Redesigning a minibinder against GDP-mannose pyrophosphatase

Our starting design is a helical minibinder of 66 residues, which sits with its second and fourth helices against GDP-mannose pyrophosphatase from Mesorhizobium.

The target sequence is: MAATIENVELVYEGWGRFLLVRMRREDGSVLTQQLDDHGDGVAVLPYDPDRKVVTVVRQVRPSALFTGRGVMVIEAPAGRLDTDDPEACAKREALEESGLKIAELEHIGTFWISPATSTERAHLYLGRYSEADRLSDGGGLHDEGEQIIVEEVPIARILAMADSGELDDVKTFCAVQALRLRYPEICA

The binder starts as: EEVISEEEFKELLREKKIDPKTARLLLNIYAYLMRNGKEEEAREVVEKIRKGKGSFRAVIDAFLSN

Here is the predicted structure of the unmutated complex.
């Protein structure tokens, strides 16, 4: 007997939904779990193989502040999936957040982020660029006090950060490892 | 026929009541095209916005696909 969802209770609705789901397991036992349902995300790690750099962003994250584990997190440009075309969405987010026009994306995969508590999957990409592809400074002019800081980081440095644990955003860590796996010649 | 200034383009986006995120991307694209002397492409962007028939996001997506 396959596991099923017997009941869904909406607890709060804002920009996403907070749910309690009642699940019947294959053995007939019942479990109630909390789910944060805000849909999928997209992320792209831009890389320039000629200059051996990646483009990342730094932004204030409520989770880091709330837990006392920092203020800003270093991340690949990312955003919410707002259509049924993840590649188009990722290209738009790359332009908005990093200022880069990335014509071709390389799909790394689609991953659950935290399946115990969230419905989010991340559609993760690599994106090759050169300086000619930089159309703007990126970031955003956020008068509400939050800014996205755009930074080009040498590949050797981002790899060292991944190896030391300094790069602690999971989607960005995965994209950096994918870069290393697929293009060892620019990562050596 | 003639390209318009970035300020005129910004006003066009305002007149079309394009959402702020889409408008910012369109303005970034237009500013890039004008600064780099790509007048024919800039003219095409203006024309597509003025026609008002399609998704304005489609204009962004078409540019990003090239």
């Amino acid at each position: 007997m396959a596991a099923t969802i017997e009941n869904v209770e909406l607890v709060y609705e804002g920009w996403g939904r907070f749910l309690l789901v009642r699940m019947r397991r294959e053995d007939g036992s019942v479990l109630t779990q909390q789910l944060d349902d805000h849909g999928d995300g997209v992320a792209v790690l831009p890389y320039d193989p000629d200059r051996k750099v990646v483009t990342v962003v730094r932004q204030v994250r409520p989770s880091a502040l709330f837990t006392g584990r920092g203020v800003m997190v270093i991340e690949a440009p990312a955003g919410r999936l707002d259509t049924d075309d993840p590649e188009a969405c990722a290209k738009r987010e790359a332009l908005e957040e990093s200022g880069l026009k990335i014509a071709e994306l390389e799909h790394i995969g689609t991953f659950w982020i935290s399946p115990a508590t969230s419905t989010e999957r991340a559609h993760l990409y690599l994106g090759r660029y050169s300086e000619a592809d930089r159309l703007s400074d990126g970031g955003g002019l956020h008068d509400e006090g939050e800014q996205i800081i755009v930074e080009e980081v040498p590949i050797a440095r981002i790899l060292a950060m991944a190896d030391s644990g300094e790069l602690d955003d999971v989607k960005t860590f995965c994209a950096v490892q994918a870069l290393r796996l697929r293009y060892p010649e620019i990562c050596a | 026929e003639e390209v318009i200034s970035e300020e005129e383009f910004k006003e066009l986006l305002r007149e079309k009541k394009i959402d702020p995120k889409t408008a910012r991307l369109l303005l970034n694209i237009y500013a890039y095209l004008m600064r780099n002397g790509k007048e024919e492409e800039a003219r095409e962007v203006v024309e597509k916005i003025r026609k008002g028939k399609g998704s304005f996001r489609a204009v962004i997506d078409a540019f990003l696909s090239n």

From helix 2, binder K21 and R24 form salt bridges with target E93 and E96, respectively. Binder L25 and I29 lie against target L95, while Y32 and R35 reach target L135 in a loop. From helix 4, binder R57, I60, D61 and L64 gather around target R92, and F63, L64 and the terminal N66 meet target K101.

All the structures and binding changes we will discuss are computed predictions, unconfirmed by measurement. Each candidate makes replacements in the best binder so far, the incumbent, and is compared with it.

1. We begin with S55→D and N66→Q, a pair computed to be favorable. Loop position 55 has no lasting contact with the target as either serine or aspartate. At the binder's tail, Q66 keeps the backbone hydrogen bond that N66 makes to target K101. These contacts do not explain the gain, but both replacements go forward in the new incumbent.

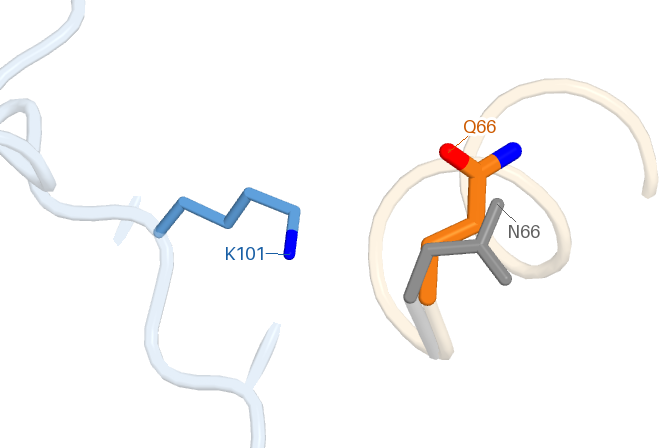
N66→Q is shown beside target K101, with the old side chain in gray, the new one in orange and the target's residues in blue. Here and below, any dashes link polar atoms that lie close in one sampled model; only those that persist from model to model count as bonds in the text.

2. L25→V with F63→D is computed to be strongly unfavorable. In the incumbent, L25 on helix 2 rests against target L95 and E96, and F63 on helix 4 against target K101 and L135. The candidate has no reliable placement on the target. Valine is shorter and aspartate is charged, so lost nonpolar packing at either site is a plausible cause.

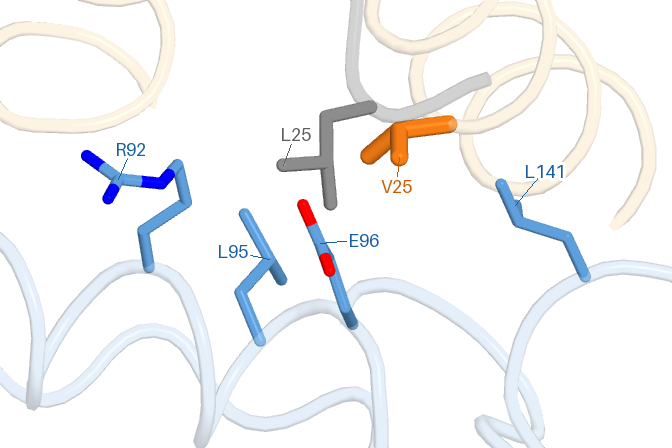
L25→V is shown with target R92, L95, E96 and L141.

3. Next come K21→H and R35→G, both in helix 2, and the computed effect is unfavorable. K21 pairs with target E93, and R35 donates a hydrogen bond to the backbone of target L135. The model cannot place this candidate with confidence. Histidine is short and mostly neutral, and glycine has no side chain, so both interactions are probably at risk.

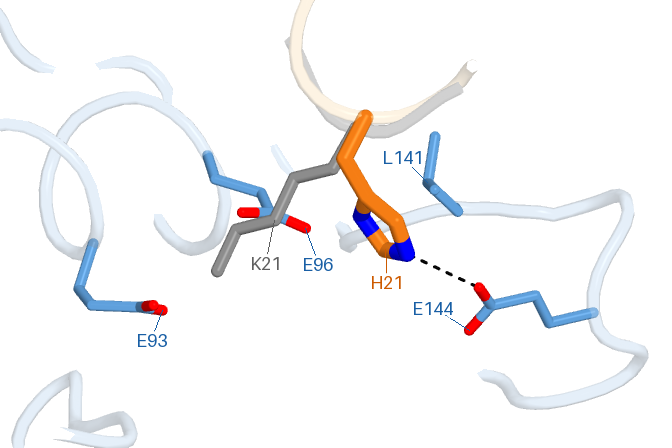
K21→H is shown among target E93, E96, L141 and E144.

4. Combining Y32→K with L64→A is computed to be very unfavorable. Binder Y32 lies on target L135, while L64, near the end of helix 4, nestles against target K91, R92 and K101. Those residues are charged at their tips, but their hydrocarbon stems suit a leucine. With no dependable pose for the candidate, we can only suspect that alanine is too small to cover them.

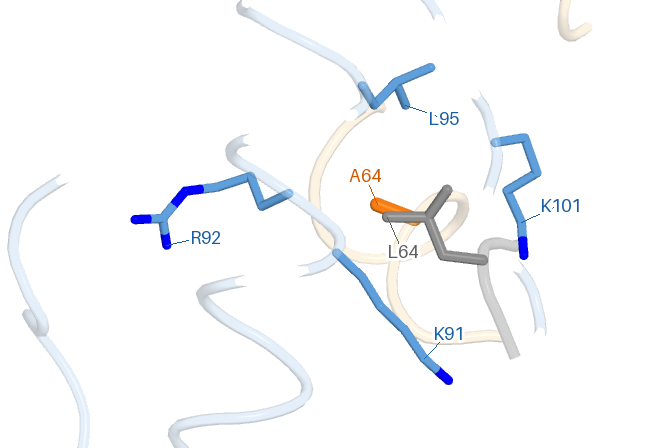
L64→A is shown with target K91, R92, L95 and K101.

5. For K21→L together with I60→S, the computed change is again strongly unfavorable, and the binding pose is uncertain. Leucine cannot reproduce the salt bridge from binder K21 to target E93. Serine offers little of the nonpolar surface that I60, on helix 4, presents to target R92. Either loss could account for the result.

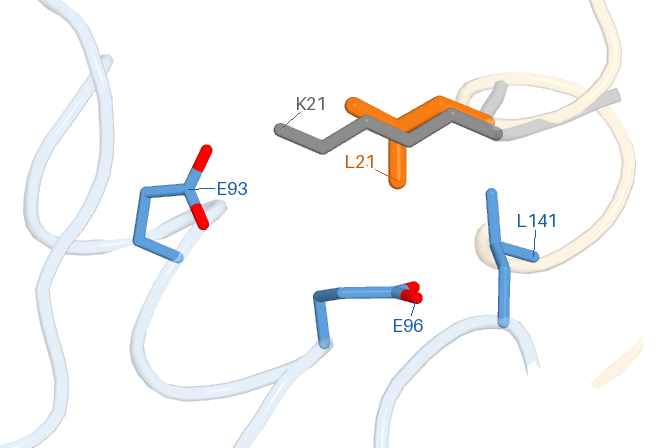
K21→L is shown near target E93, E96 and L141, with the candidate laid onto the incumbent's pose.

6. The pair K21→R and R35→M is computed to be unfavorable. Arginine preserves the positive charge facing target E93, though with a broader tip, while methionine gives up the donor that binder R35 offers to the backbone of target L135. No convincing pose emerges, and we cannot tell whether arginine alone would be tolerated.

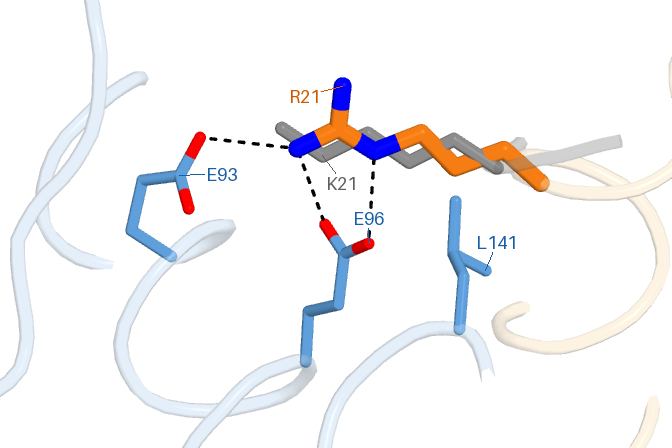
K21→R is shown with target E93, E96 and L141.

7. On helix 4, D61→W with L64→K also comes out unfavorable in the computation. The incumbent's D61 forms a salt bridge with target R92, which tryptophan cannot do. Lysine replaces the leucine lying among target K91, R92 and K101. The candidate's placement is unresolved, but removing an acid and adding a base would be expected to suit this positive patch poorly.

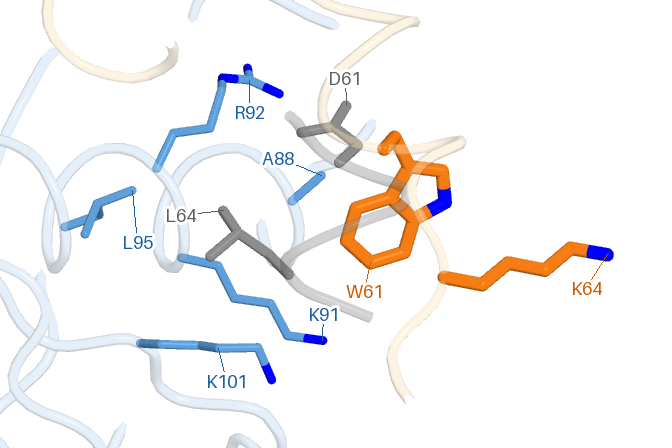
L64→K and D61→W are shown with target A88, K91, R92, L95 and K101, with the candidate laid onto the incumbent's pose.

8. N28→I with I60→V is computed to be strongly favorable. On helix 2, N28 touches target S136, whereas I28 packs against target L95; the smaller V60 stays on target R92. Elsewhere, binder K21 gains a salt bridge to target E96 and L64 reaches target L95, while R57 loses its bridge to target D82 and Q66 its hydrogen bond to target K101. Fuller hydrophobic cover of L95 plausibly outweighs those losses, although the replacements cannot be credited separately. This candidate becomes the incumbent.

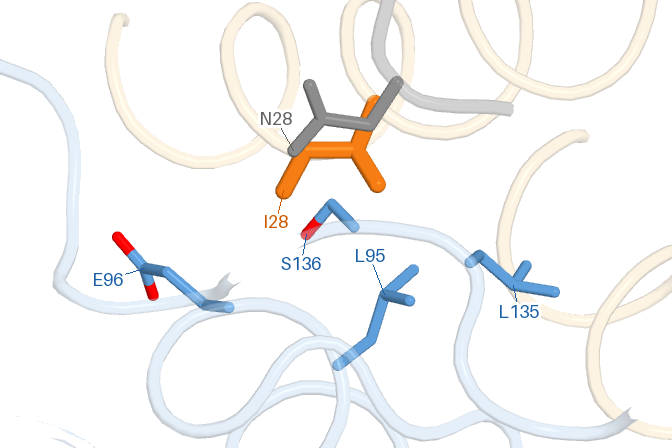
N28→I is shown with target L95, E96, L135 and S136.

9. With K21→E and L64→Y, the computed outcome is heavily unfavorable. Binder K21 now bridges to both E93 and E96 of the target, so a glutamate there would be expected to repel them. Tyrosine may also be too bulky for the niche that binder L64 fills among target K91, R92, L95 and K101. Both ideas remain inferences, since the candidate finds no clear pose.

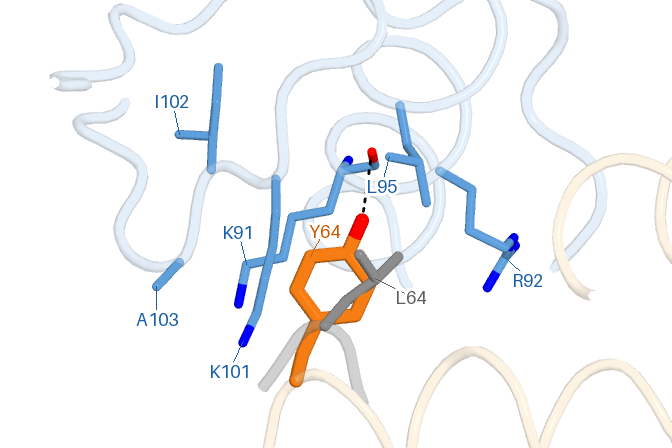
L64→Y is shown with target K91, R92, L95, K101, I102 and A103.

10. Shortening two helix 2 side chains, through K21→S and Y32→A, is computed to be unfavorable. S21 only grazes target E96, and the lysine's salt bridges are gone, whereas A32 still touches target L135. Binder L64 slips off target L95, and R57 regains target D82. The missing charge at 21 looks the likelier cause.

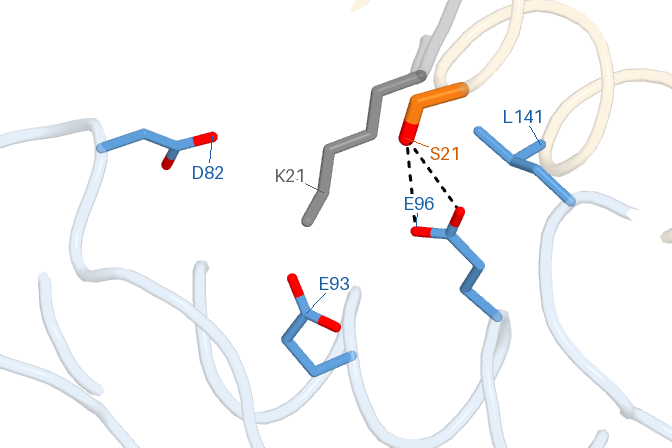
K21→S is shown with target D82, E93, E96 and L141.

11. L25→M with D61→E is computed to be unfavorable by a wide margin. Binder M25 contacts target R92, L95 and E96 just as leucine does, and E61 keeps the salt bridge to target R92. Binder R57 trades packing on target T83 for a bridge to D82. The contacts leave so large a drop unexplained; perhaps longer, more flexible side chains fit these positions less well.

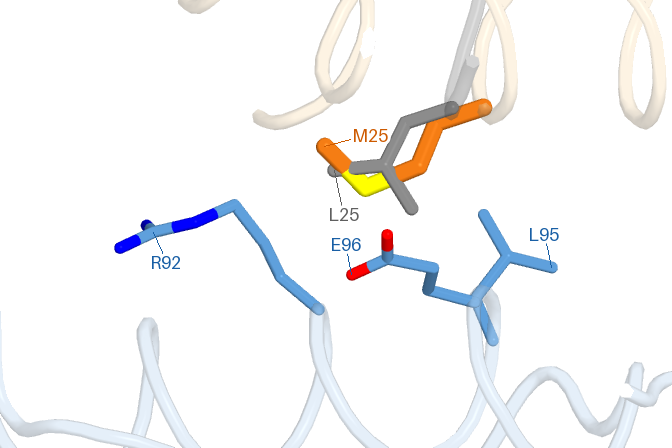
L25→M is shown against target R92, L95 and E96.

12. Two methionines, R35→M and L64→M, give an unfavorable computed change. The incumbent's R35 only brushes target L135, and M35 makes no lasting contact. M64 keeps target K91, L95 and K101 but lets go of R92, and the return of binder Q66's hydrogen bond to target K101 does not make up the difference. Leucine's branched shape may fill this niche better.

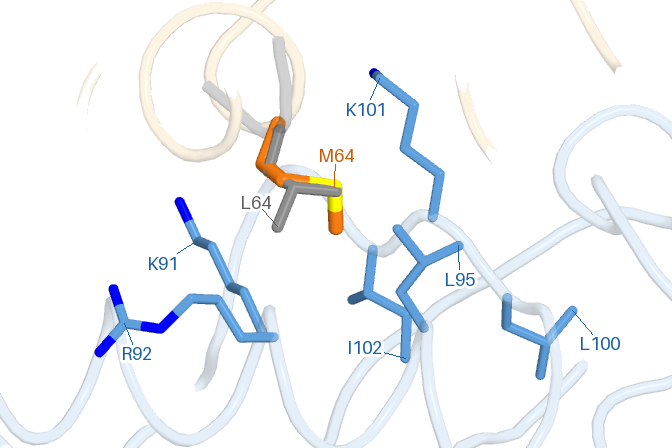
L64→M is shown with target K91, R92, L95, L100, K101 and I102.

13. The computation is likewise unfavorable for Y32→A paired with L64→F. Binder A32 stays in touch with target L135. F64, like methionine, holds target K91, L95 and K101 while losing R92, and binder K21 loses its bridge to target E96. Hydrophobic character alone seems insufficient at 64, though the alanine may share responsibility.

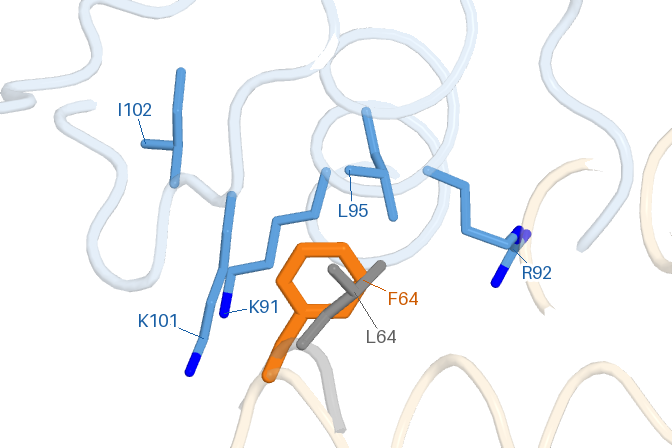
L64→F is shown with target K91, R92, L95, K101 and I102.

14. Y32→S with R57→M is computed to be essentially neutral, so the incumbent stays. Binder S32 still meets target L135. On helix 4, M57 keeps the packing on target R92 and removes a positive charge close to it, but loses target T83, while binder L64 loses target L95. Either both positions are tolerant, or relief of repulsion offsets the lost packing.

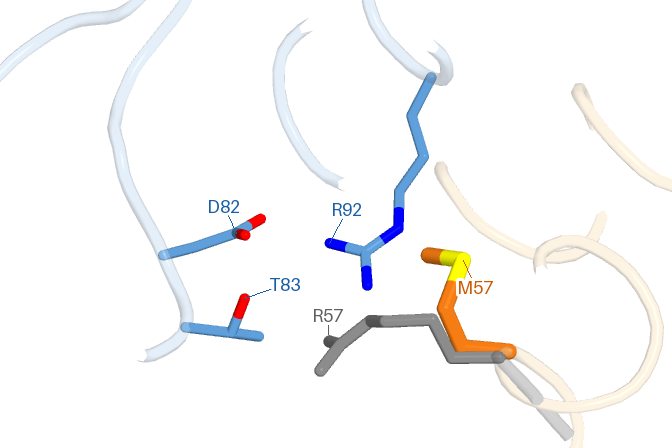
R57→M is shown with target D82, T83 and R92.

15. When Y32→W accompanies V60→K, the computed effect is sharply unfavorable, and the candidate cannot be positioned reliably. Tryptophan adds bulk where binder Y32 meets target L135. Lysine puts a positive charge where V60 lies against target R92. Crowding, repulsion or both could be at work.

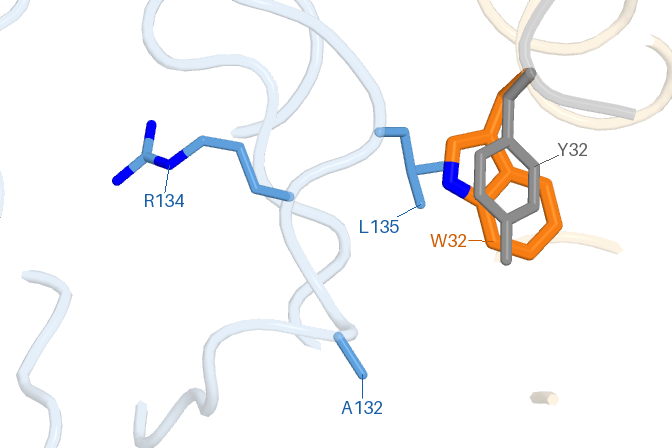
Y32→W is shown near target A132, R134 and L135, with the candidate laid onto the incumbent's pose.

16. At the end of helix 4, F63→H with S65→L is computed to be highly unfavorable. Binder H63 makes a backbone hydrogen bond to target K101 but loses the phenylalanine's packing on target K101 and L135. L65 settles against target K91, which serine hardly reaches. The new contacts appear to be poor compensation for the larger, less polar ring.

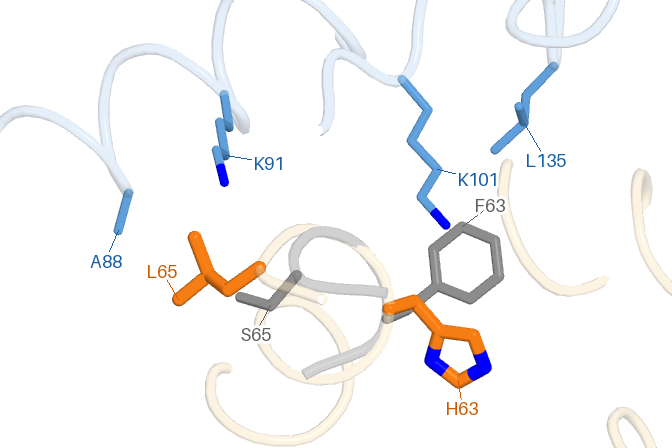
F63→H and S65→L are shown with target A88, K91, K101 and L135.

17. N36→E together with F63→Y is computed to be favorable. Position 36, on helix 2, makes no persistent target contact before or after. Binder Y63 keeps a six-membered ring against target K101 but no longer packs on target L135. Nothing in these contacts accounts for the gain, and either replacement may contribute. Both enter the new incumbent.

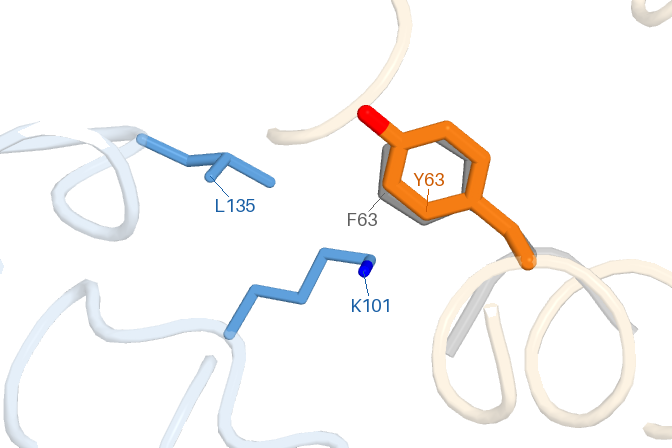
F63→Y is shown with target K101 and L135.

18. I28→A with Y63→H is computed to be strongly unfavorable. Binder A28 leaves target L95 and only skims target L135 and S136. H63 again exchanges packing on target K101 for a backbone hydrogen bond. Binder R24 picks up target G140 and R57 bridges to target D82, yet the lost packing at 28 and 63 seems to matter more.

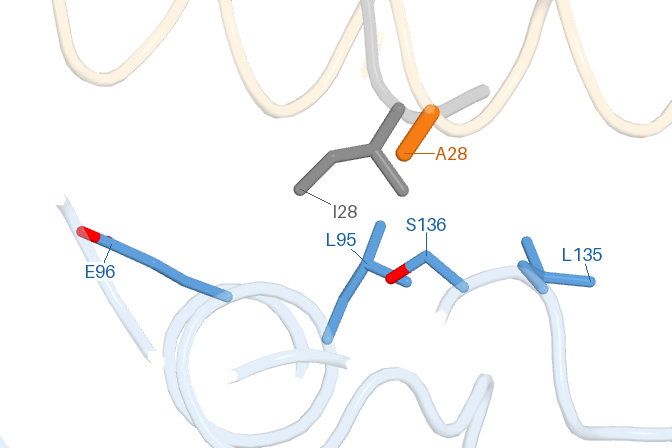
I28→A is shown with target L95, E96, L135 and S136.

The best design overall is candidate 17, which carries N28→I, N36→E, S55→D, I60→V, F63→Y and N66→Q. Its computed change from the start is strongly favorable, and its interface is predicted with confidence.

Its sequence is: EEVISEEEFKELLREKKIDPKTARLLLIIYAYLMREGKEEEAREVVEKIRKGKGDFRAVVDAYLSQ

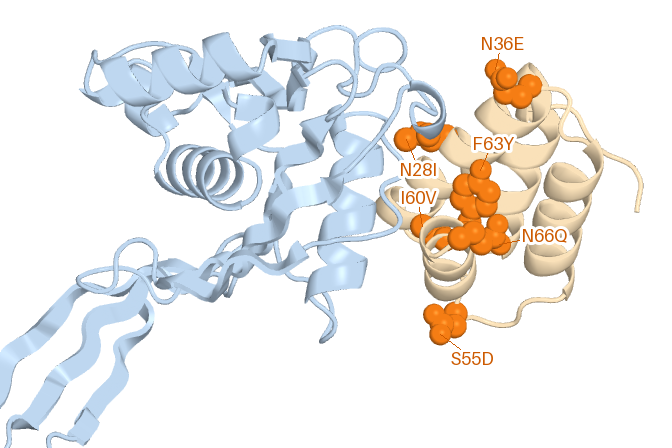
The whole final complex is shown with the target in pale blue, the binder in pale orange and the side chains that differ from the start as orange spheres.

So what does this target want? Since replacements always come in pairs, our reading of single positions is provisional. The predictions favor a hydrophobic center over target L95, supplied by binder L25, I28 and I29. Beside it they favor matching charges: binder K21 facing target E93 and E96, R24 facing target E96 and E144, and D61 facing target R92. Along the stems of the target's basic residues, they favor a compact nonpolar side chain such as valine at binder position 60, phenylalanine or tyrosine at 63, and leucine at 64.

Binder positions 32 and 57 appear more forgiving, and the bridge to target D82 looks dispensable, although both candidates that give up binder R35 for methionine, and the one with glycine, fare worse. The predictions argue against removing or reversing the charge at 21, shrinking 28, putting histidine at 63, and adding positive charge at 60 or 64. They also favor keeping the exact shapes of L25 and L64, since even similar hydrophobic replacements there appear only in candidates computed to be unfavorable.